The target is a DUF493 domain-containing protein from Bacteroidota.

Target sequence: MKDVFEGLKEKLQDQEWPAVYFFKFVCPNDNETVAKVVAHFNEESEIEYHNSRTGKYVSVSVKELMLDVDSIIDIYQKVATIKGVIAL

Starting nanobody, numbered sequentially rather than by an antibody scheme: EVQLVESGGGLVKPGGSLRLSCAASGRTFSDSIMAWFRQAPGKEREFVSAILPDGETQYADSVKGRFTISRDNAKNSLYLQMNSLRAEDTAVYYCAAARDAFIAIAPRAWDYWGQGTLVTVSS

Structure prediction before any mutation:
Amino acid sequence: MKDVFEGLKEKLQDQEWPAVYFFKFVCPNDNETVAKVVAHFNEESEIEYHNSRTGKYVSVSVKELMLDVDSIIDIYQKVATIKGVIAL
Amino acid sequence: EVQLVESGGGLVKPGGSLRLSCAASGRTFSDSIMAWFRQAPGKEREFVSAILPDGETQYADSVKGRFTISRDNAKNSLYLQMNSLRAEDTAVYYCAAARDAFIAIAPRAWDYWGQGTLVTVSS
């Protein structure tokens, strides 16, 4: 897991910041889990929800202005603590 | 240990179609998240598509609407149907598997990799 965040940070530092970053998370379809994910984003962010074919999961797509790479990595690290969530 | 073998790559004209296959051997295919990545010459490996054990699919924006990922758990096989191919789709395509891949777009999140199959889209 540490290597994954370092690798992603290295990749993201190649572009200019601030910029709009697209987050996508696949979550268990329960309100508590979705709320924990969404809580890390500004209320003004564009958030789209799509249920999986079986209804077991919901994808949460967020476009948010990110000031730097460290802010993006911080969000990923916080969401990583939420059981059952996958970041795309 | 899981082994993944891609096939179906080749030369195709722009606008054409191609179907890639990935044969998995070993245990736990049906429990695994499966994905396709691709690597164009001089570029980093990039996420193309993923499919969860329950059949939920995700796509990179650049391929959404043109590519379809699928799996056949009975045959331990993963597929990628590629339609409306463009020159920028030229790449080596890799099959990948993981039990849990938190950052799915990150190649380091994936536990097993195939050796790749080359797709060339050219006039």
């Amino acid at each position: 897991m540490k290597d994954v965040f370092e690798g992603l940070k290295e990749k993201l530092q190649d572009q200019e910041w601030p910029a709009v970053y697209f987050f996508k998370f696949v979550c268990p379809n329960d309100n508590e889990t979705v709320a924990k994910v969404v809580a890390h984003f500004n209320e003004e962010s564009e958030i789209e929800y799509h249920n999986s074919r079986t209804g077991k999961y919901v994808s949460v797509s967020v476009k948010e202005l990110m000031l730097d790479v460290d802010s993006i990595i911080d969000i990923y690290q916080k969401v990583a603590t939420i059981k059952g969530v996958i970041a795309l | 240990e899981v082994q993944l073998v891609e096939s179906g790559g080749g030369l195709v004209k722009p606008g054409g179609s191609l179907r890639l296959s990935c044969a998995a051997s070993g245990r736990t295919f049906s429990d695994s998240i499966m994905a396709w990545f691709r690597q164009a010459p001089g570029k980093e490996r990039e996420f193309v598509s993923a499919i969860l054990p329950d059949g939920e699919t995700q796509y990179a924006d650049s391929v959404k609407g043109r590519f379809t990922i699928s799996r056949d758990n009975a045959k331990n096989s993963l597929y990628l149907q590629m339609n409306s191919l463009r020159a920028e789709d030229t790449a080596v395509y890799y099959c990948a598997a993981a039990r849990d891949a938190f950052i799915a777009i990150a190649p380091r999140a994936w536990d097993y990799w195939g050796q790749g199959t080359l797709v060339t889209v050219s006039s």

All structures and binding effects here are computed predictions, not laboratory measurements.

The first variant changes the binder's glutamate 56 to serine and is expected to reduce affinity. Glu56, in CDR2, rests against target Ser52. Serine may be too short to do likewise, though the variant cannot be placed reliably. The starting design remains the template, meaning the best design so far, on which each variant is built and against which it is judged.

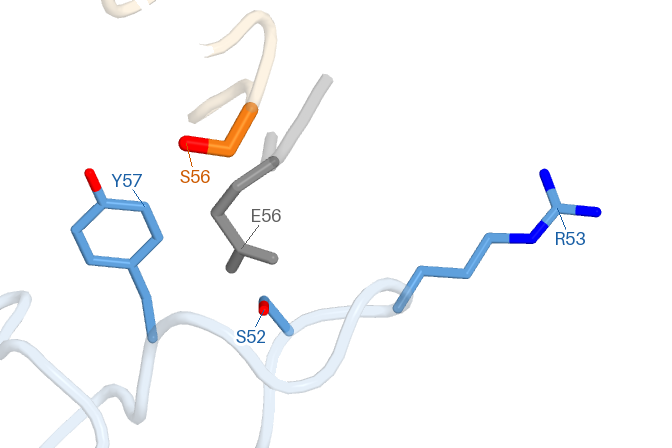
Glutamate 56 to serine, with the old side chain gray, the new one orange, and target Ser52, Arg53 and Tyr57 blue. In every panel, a dashed line is a polar contact in that particular model; the description keeps to bonds found in a majority of the models.

Changing isoleucine 105 to threonine in CDR3 is expected to enhance affinity. Both side chains lie against target Leu88, so the contacts do not explain the gain. A smaller, more polar residue may suit this spot beside the end of the target chain. Thr105 joins the template.

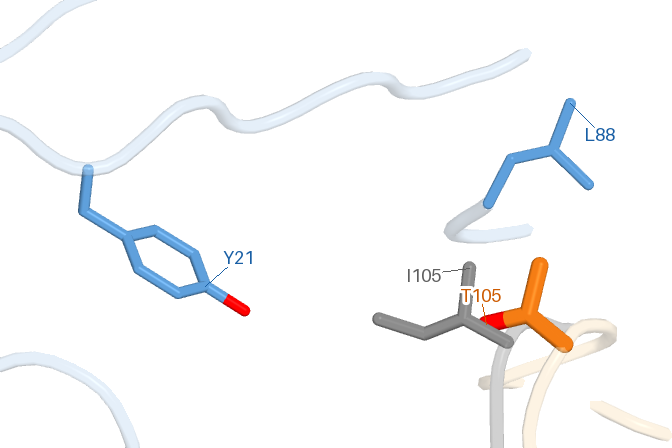
Isoleucine 105 to threonine, beside target Tyr21 and Leu88.

Three CDR3 mutations, alanine 101 to methionine, threonine 105 to isoleucine and alanine 109 to tyrosine, are together expected to hurt badly. The two alanines only graze target Ile86 and Val4, respectively, and the variant has no dependable binding pose. Larger residues may not fit there, but their effect cannot be separated from the loss of Thr105. The template stands.

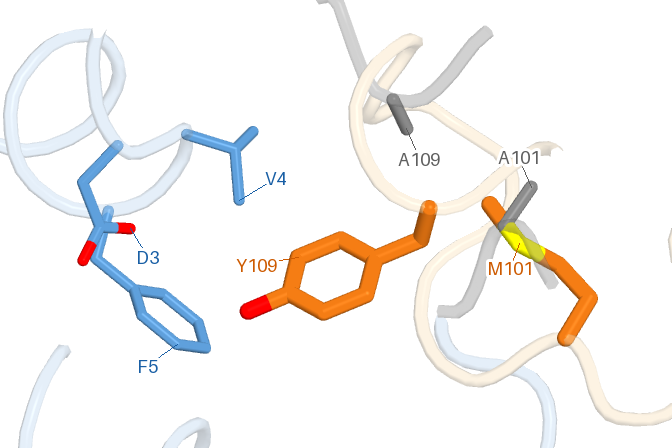
Alanine 101 to methionine and alanine 109 to tyrosine, with target Asp3, Val4 and Phe5.

Combining alanine 101 to threonine, isoleucine 103 to phenylalanine and arginine 108 to phenylalanine is expected to reduce affinity sharply. In the template, Ala101 brushes target Ile86, Ile103 meets Val4, Phe5 and Tyr76, and Arg108 leans on Val4. Two new rings might crowd this patch, but the modelled complex is too uncertain to say. None of the three is kept.

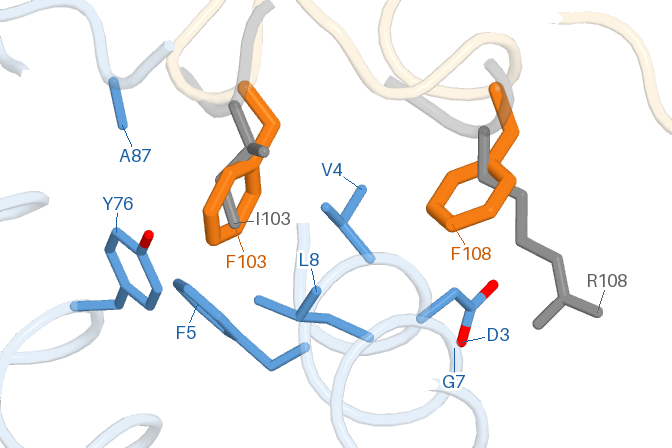
Isoleucine 103 and arginine 108 each to phenylalanine, near target Val4, Phe5, Leu8 and Tyr76.

Glutamate 56 to serine, now with Thr105 present, is expected to hurt. In this template, Glu56 hydrogen-bonds to target Ser52 and Thr54 and lies against Tyr57, whereas serine merely skims Ser52 and Tyr57. Binder Asp54 also loses its hydrogen bond to Tyr57. Glutamate's reach probably matters on this polar surface, and it stays.

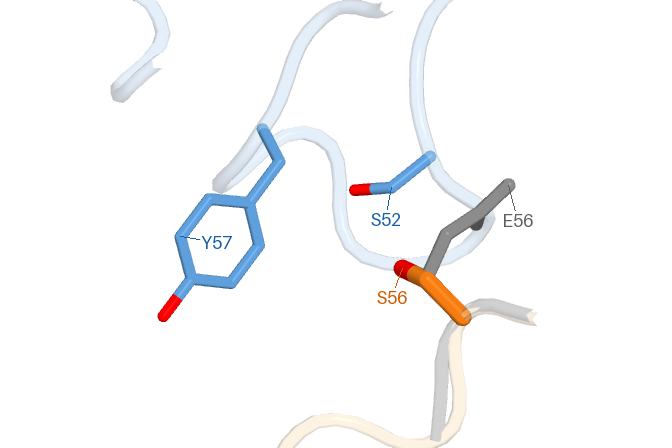
Glutamate 56 to serine near target Ser52 and Tyr57, with the old binder laid onto the new pose.

Mutating phenylalanine 102 to isoleucine in CDR3 is expected to reduce affinity. The ring occupies a largely hydrophobic pocket formed by target Phe5, Tyr76, Val79, Ala80, Val85, Ile86 and Ala87. Isoleucine preserves the backbone hydrogen bond to Ala87 but packs against only Phe5 and Ala80. It apparently underfills the pocket, and the template keeps Phe102.

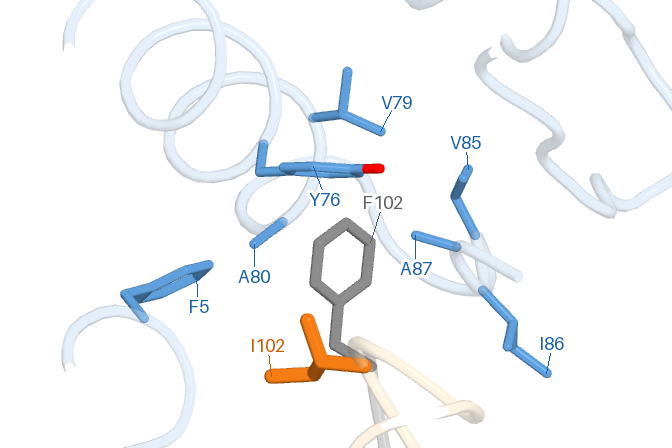
Phenylalanine 102 to isoleucine, among target Phe5, Tyr76, Val79, Ala80 and Val85.

A variant with glutamate 56 to aspartate, alanine 101 to phenylalanine and alanine 109 to leucine is expected to hurt considerably. It shortens the side chain that hydrogen-bonds to target Ser52 and Thr54, and adds bulk where the alanines lightly touch Ile86 and Val4. Either could be costly, but no reliable structure distinguishes them. The template is unchanged.

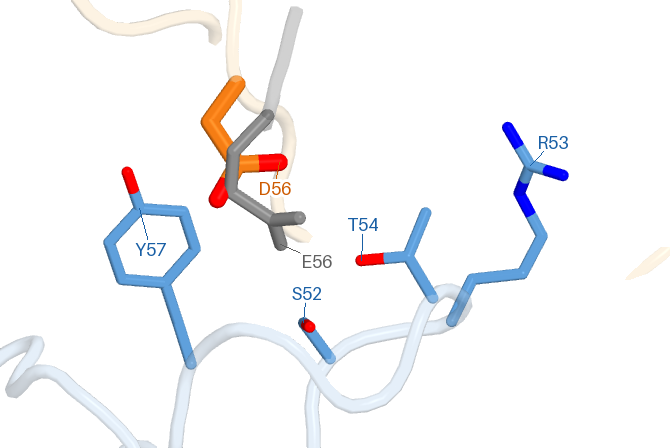
Glutamate 56 to aspartate, with target Ser52, Arg53, Thr54 and Tyr57.

Together, aspartate 54 to leucine, glutamine 58 to valine and threonine 105 to isoleucine are expected to reduce affinity. In CDR2, Asp54 hydrogen-bonds to target Tyr57, while Gln58 touches Val26 and shares Leu88 with binder Thr105. The variant's placement is uncertain. Leucine's side chain cannot make that hydrogen bond, although restoring Ile105 could alone account for the decline. All three polar residues stay.

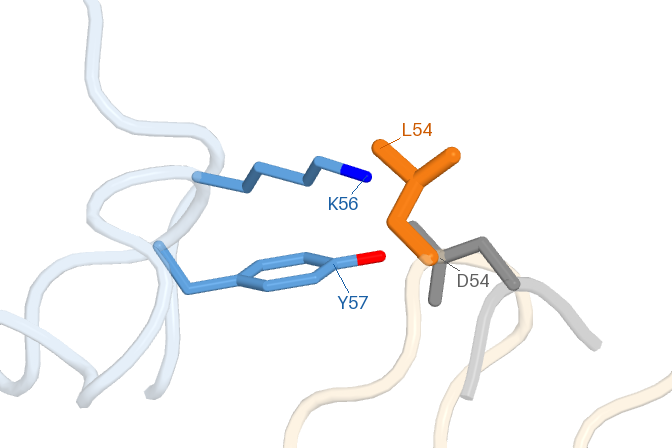
Aspartate 54 to leucine, beside target Lys56 and Tyr57.

On its own, phenylalanine 102 to histidine is expected to reduce affinity greatly. Phe102 fills the pocket around target Phe5, Val79 and Val85, while the histidine variant finds no convincing pose and is set aside. Histidine is aromatic but smaller and more polar, and burying its nitrogens without partners is probably unfavorable.

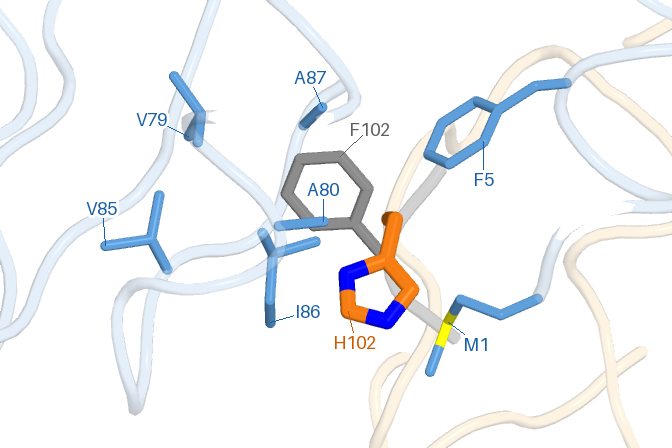
Phenylalanine 102 to histidine, among target Phe5, Val79, Ala80 and Val85.

Isoleucine 103 to leucine, alanine 104 to phenylalanine and arginine 108 to leucine are jointly expected to enhance affinity greatly. Ala104 offers only a backbone hydrogen bond to target Ala87; Phe104 keeps it and also covers Ile86 and Leu88. Leu103 retains target Val4 but trades Phe5 and Tyr76 for Ala87, and Leu108 still meets Val4. Elsewhere, binder Glu56 loses its hydrogen bond to Ser52. The new ring's hydrophobic packing is a plausible benefit, though no mutation is isolated here. This variant becomes the template.

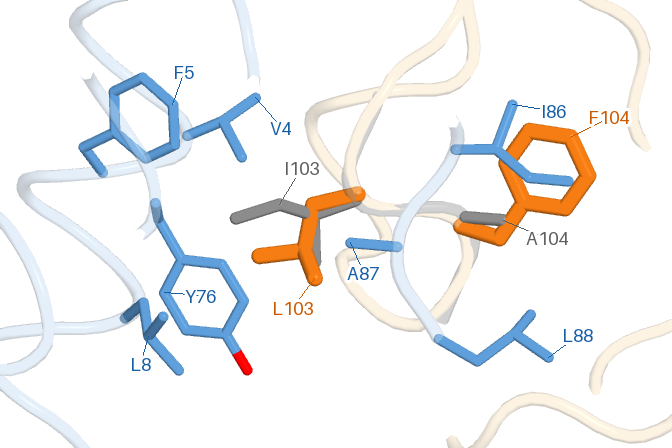
Isoleucine 103 to leucine and alanine 104 to phenylalanine, with target Val4, Phe5, Ile86, Ala87 and Leu88.

Changing glutamine 58 to tryptophan, phenylalanine 102 to tyrosine and threonine 105 to leucine is expected to hurt severely. Gln58 and Thr105 both touch target Leu88, and Phe102 now also reaches target Met1 and Phe25. Every replacement is larger, so crowding is possible, but the new contacts cannot be modelled with confidence. The template holds.

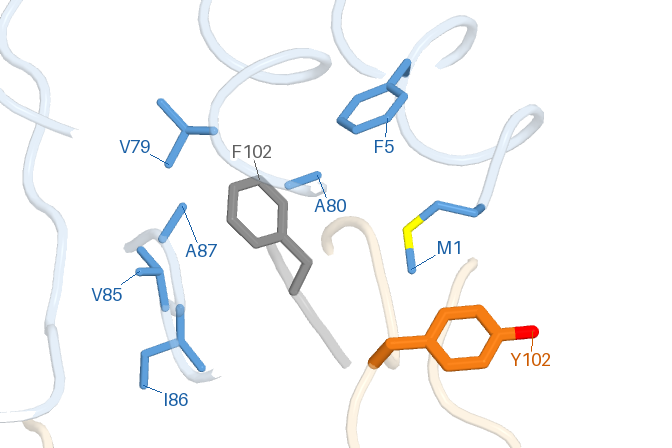
Phenylalanine 102 to tyrosine near target Met1, Phe5, Val79 and Val85, with the variant laid onto the earlier design's pose.

The combination of glutamate 56 to glutamine, phenylalanine 104 to methionine and threonine 105 to tryptophan is expected to reduce affinity substantially. Gln56 adds a hydrogen bond to target Tyr57, Met104 keeps the ring's partners, and Trp105 extends beyond Leu88 to Leu8 and Tyr76. A few contacts disappear elsewhere, including binder Asp54's packing against Tyr57, but these hardly explain so large a decline. Touching more residues need not mean fitting better, and the variant is dropped.

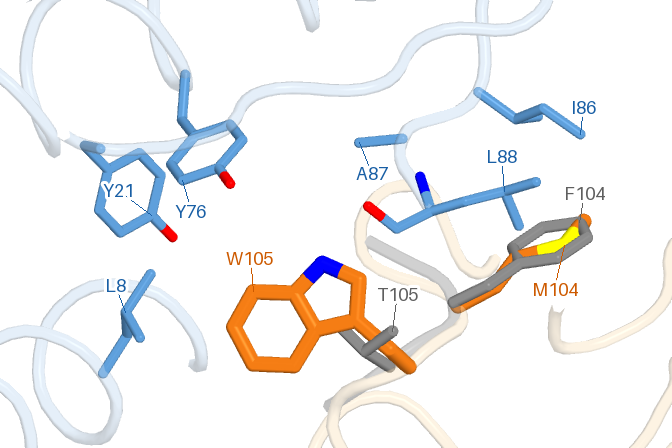
Phenylalanine 104 to methionine and threonine 105 to tryptophan, with target Leu8, Tyr76, Ile86 and Leu88.

Returning leucine 108 to arginine is expected to help. Both residues contact target Val4, but arginine adds a salt bridge to Glu6 and a backbone hydrogen bond to Lys2. Binder Leu103 also moves from Val4 to Phe5. Arginine probably suits this site because its long stem can pack while its tip pairs with an acid. The earlier triple mutation thus seems to have helped despite Leu108, and Arg108 rejoins the template.

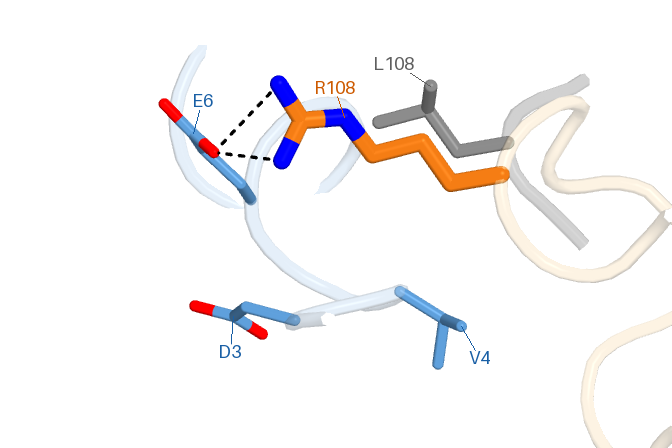
Leucine 108 to arginine, beside target Asp3, Val4 and Glu6.

On this template, phenylalanine 102 to isoleucine is expected to hurt greatly. Phe102 spans the pocket from target Phe5 and Phe25 to Ala80 and Val85, and without it the binder has no trustworthy pose. As before, a smaller, branched side chain seems a poor substitute, and the ring stays.

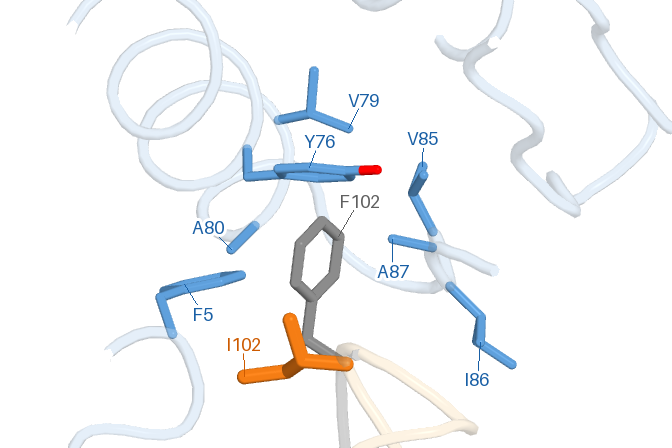
Phenylalanine 102 to isoleucine, with target Phe5, Tyr76, Val79, Val85 and Ala87.

Leucine 103 to isoleucine, phenylalanine 104 to valine and threonine 105 to isoleucine are expected to reduce affinity steeply as a group. Ile103 keeps target Phe5 and swaps Ala87 for Tyr76, positions 104 and 105 keep their partners, and binder Leu52 loses Ile86. These modest changes explain little. Valine may cover Ile86 and Leu88 less fully than a ring, and Ile105 has already compared poorly with threonine. Nothing is carried forward.

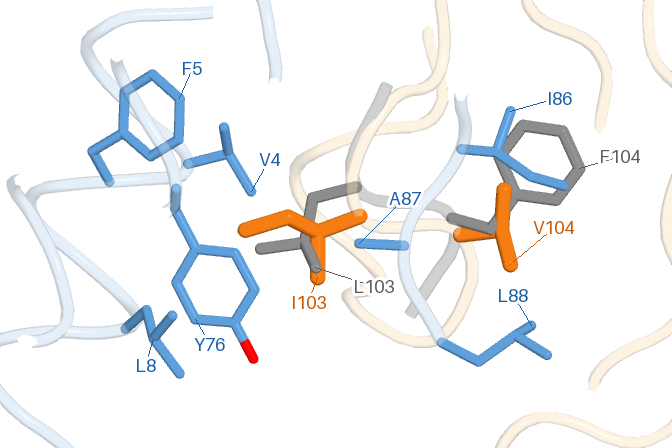
Leucine 103 to isoleucine and phenylalanine 104 to valine, near target Phe5, Tyr76, Ile86 and Leu88.

Mutating aspartate 54 to asparagine, glutamate 56 to valine and tryptophan 110 to tyrosine is expected to hurt badly. Asn54 touches target Val26 and Tyr57 but lacks aspartate's hydrogen bond, and Val56 loses Tyr57 altogether. Trp110 only grazes target Lys2, and Tyr110 has no lasting partner. The binder shifts, breaking the salt bridge between its framework Glu44 and target Lys11. The two CDR2 acids may help set its orientation, and the template is retained.

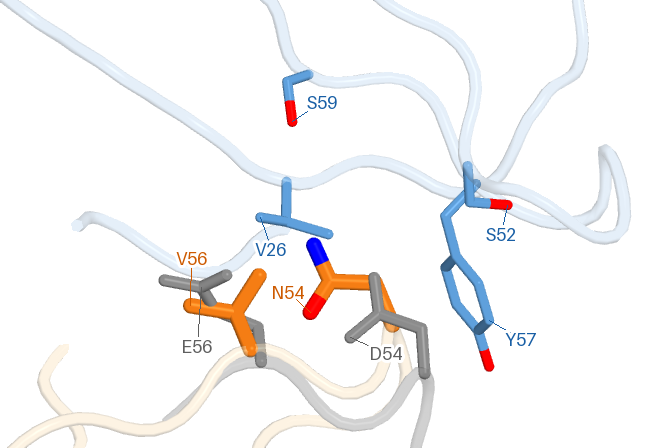
Aspartate 54 to asparagine and glutamate 56 to valine near target Val26, Ser52 and Tyr57, with the old binder laid onto the new pose.

Taken alone, phenylalanine 102 to tyrosine is expected to reduce affinity sharply. Tyrosine gains hydrogen bonds to the backbone of target Tyr76 and Ala80, but stops packing against Phe25 and Tyr76. Binder Glu44 also loses its salt bridge. Accommodating and desolvating the hydroxyl probably costs more than the new bonds return, and Phe102 remains.

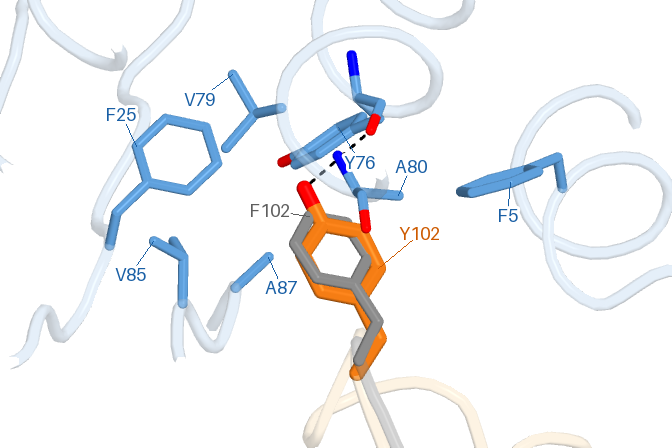
Phenylalanine 102 to tyrosine, among target Phe5, Phe25, Tyr76 and Ala80.

Changing arginine 108 to phenylalanine is expected to hurt severely. Arg108 engages target Lys2, Val4 and Glu6, whereas the variant cannot be positioned with confidence. A rigid, uncharged ring cannot form the salt bridge to Glu6, which may be part of the reason. The template keeps arginine.

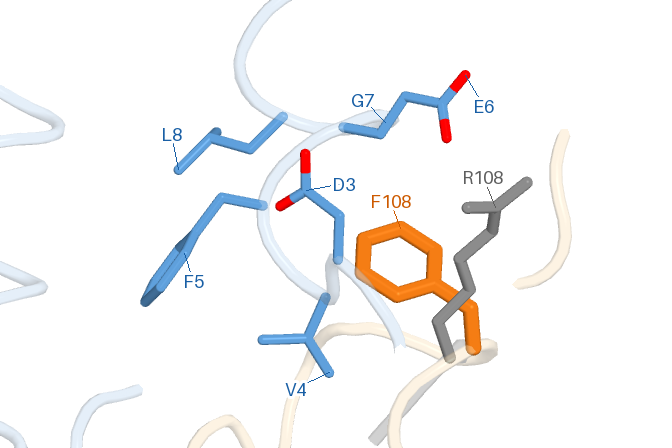
Arginine 108 to phenylalanine near target Asp3, Val4 and Glu6, with the variant laid onto the earlier design's pose.

The best design is the template carrying isoleucine 103 to leucine, alanine 104 to phenylalanine and isoleucine 105 to threonine. Together these are expected to enhance affinity greatly over the start, and the interface is predicted with confidence.

Final sequence: EVQLVESGGGLVKPGGSLRLSCAASGRTFSDSIMAWFRQAPGKEREFVSAILPDGETQYADSVKGRFTISRDNAKNSLYLQMNSLRAEDTAVYYCAAARDAFLFTAPRAWDYWGQGTLVTVSS

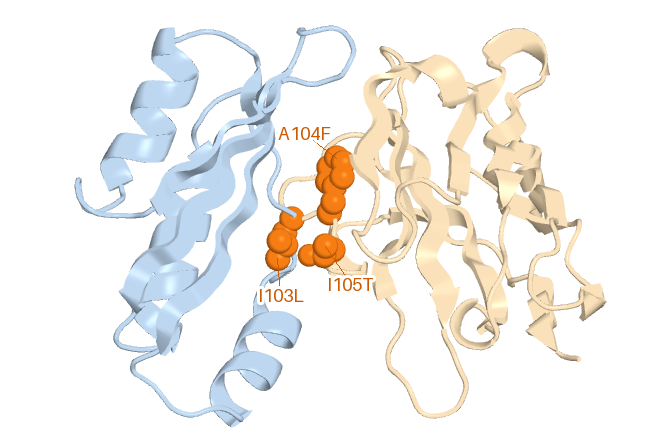
The whole final complex, with the target pale blue, the binder pale orange and the side chains that differ from the start as orange spheres.

Against this target, the predictions favor a hydrophobic CDR3 core with polar residues around it. Binder Phe102 fills the pocket lined by target Phe5, Phe25, Tyr76, Val79, Ala80 and Val85, while the backbones of positions 102 and 104 hydrogen-bond to Ala87. Leu103 and Phe104, supported as a pair rather than individually, cover target Phe5 and the stretch from Ile86 to Leu88. Position 105 does best with small, polar threonine, and position 108 with arginine reaching target Glu6.

In CDR2, the predictions favor keeping acidic Asp54 and Glu56 beside target Tyr57 and Gln58 against Val26 and Leu88, although only Glu56 is tested alone. Binder Leu52 and Phe47 add packing, and Glu44 and Asp111 pair with target Lys11 and Lys2, respectively.

The changes to avoid in the binder are a smaller or more polar residue at 102, serine at 56, and loss of the positive charge at 108. Larger side chains at 101, 105 and 109 also look unfavorable, though that evidence comes mostly from combined mutations.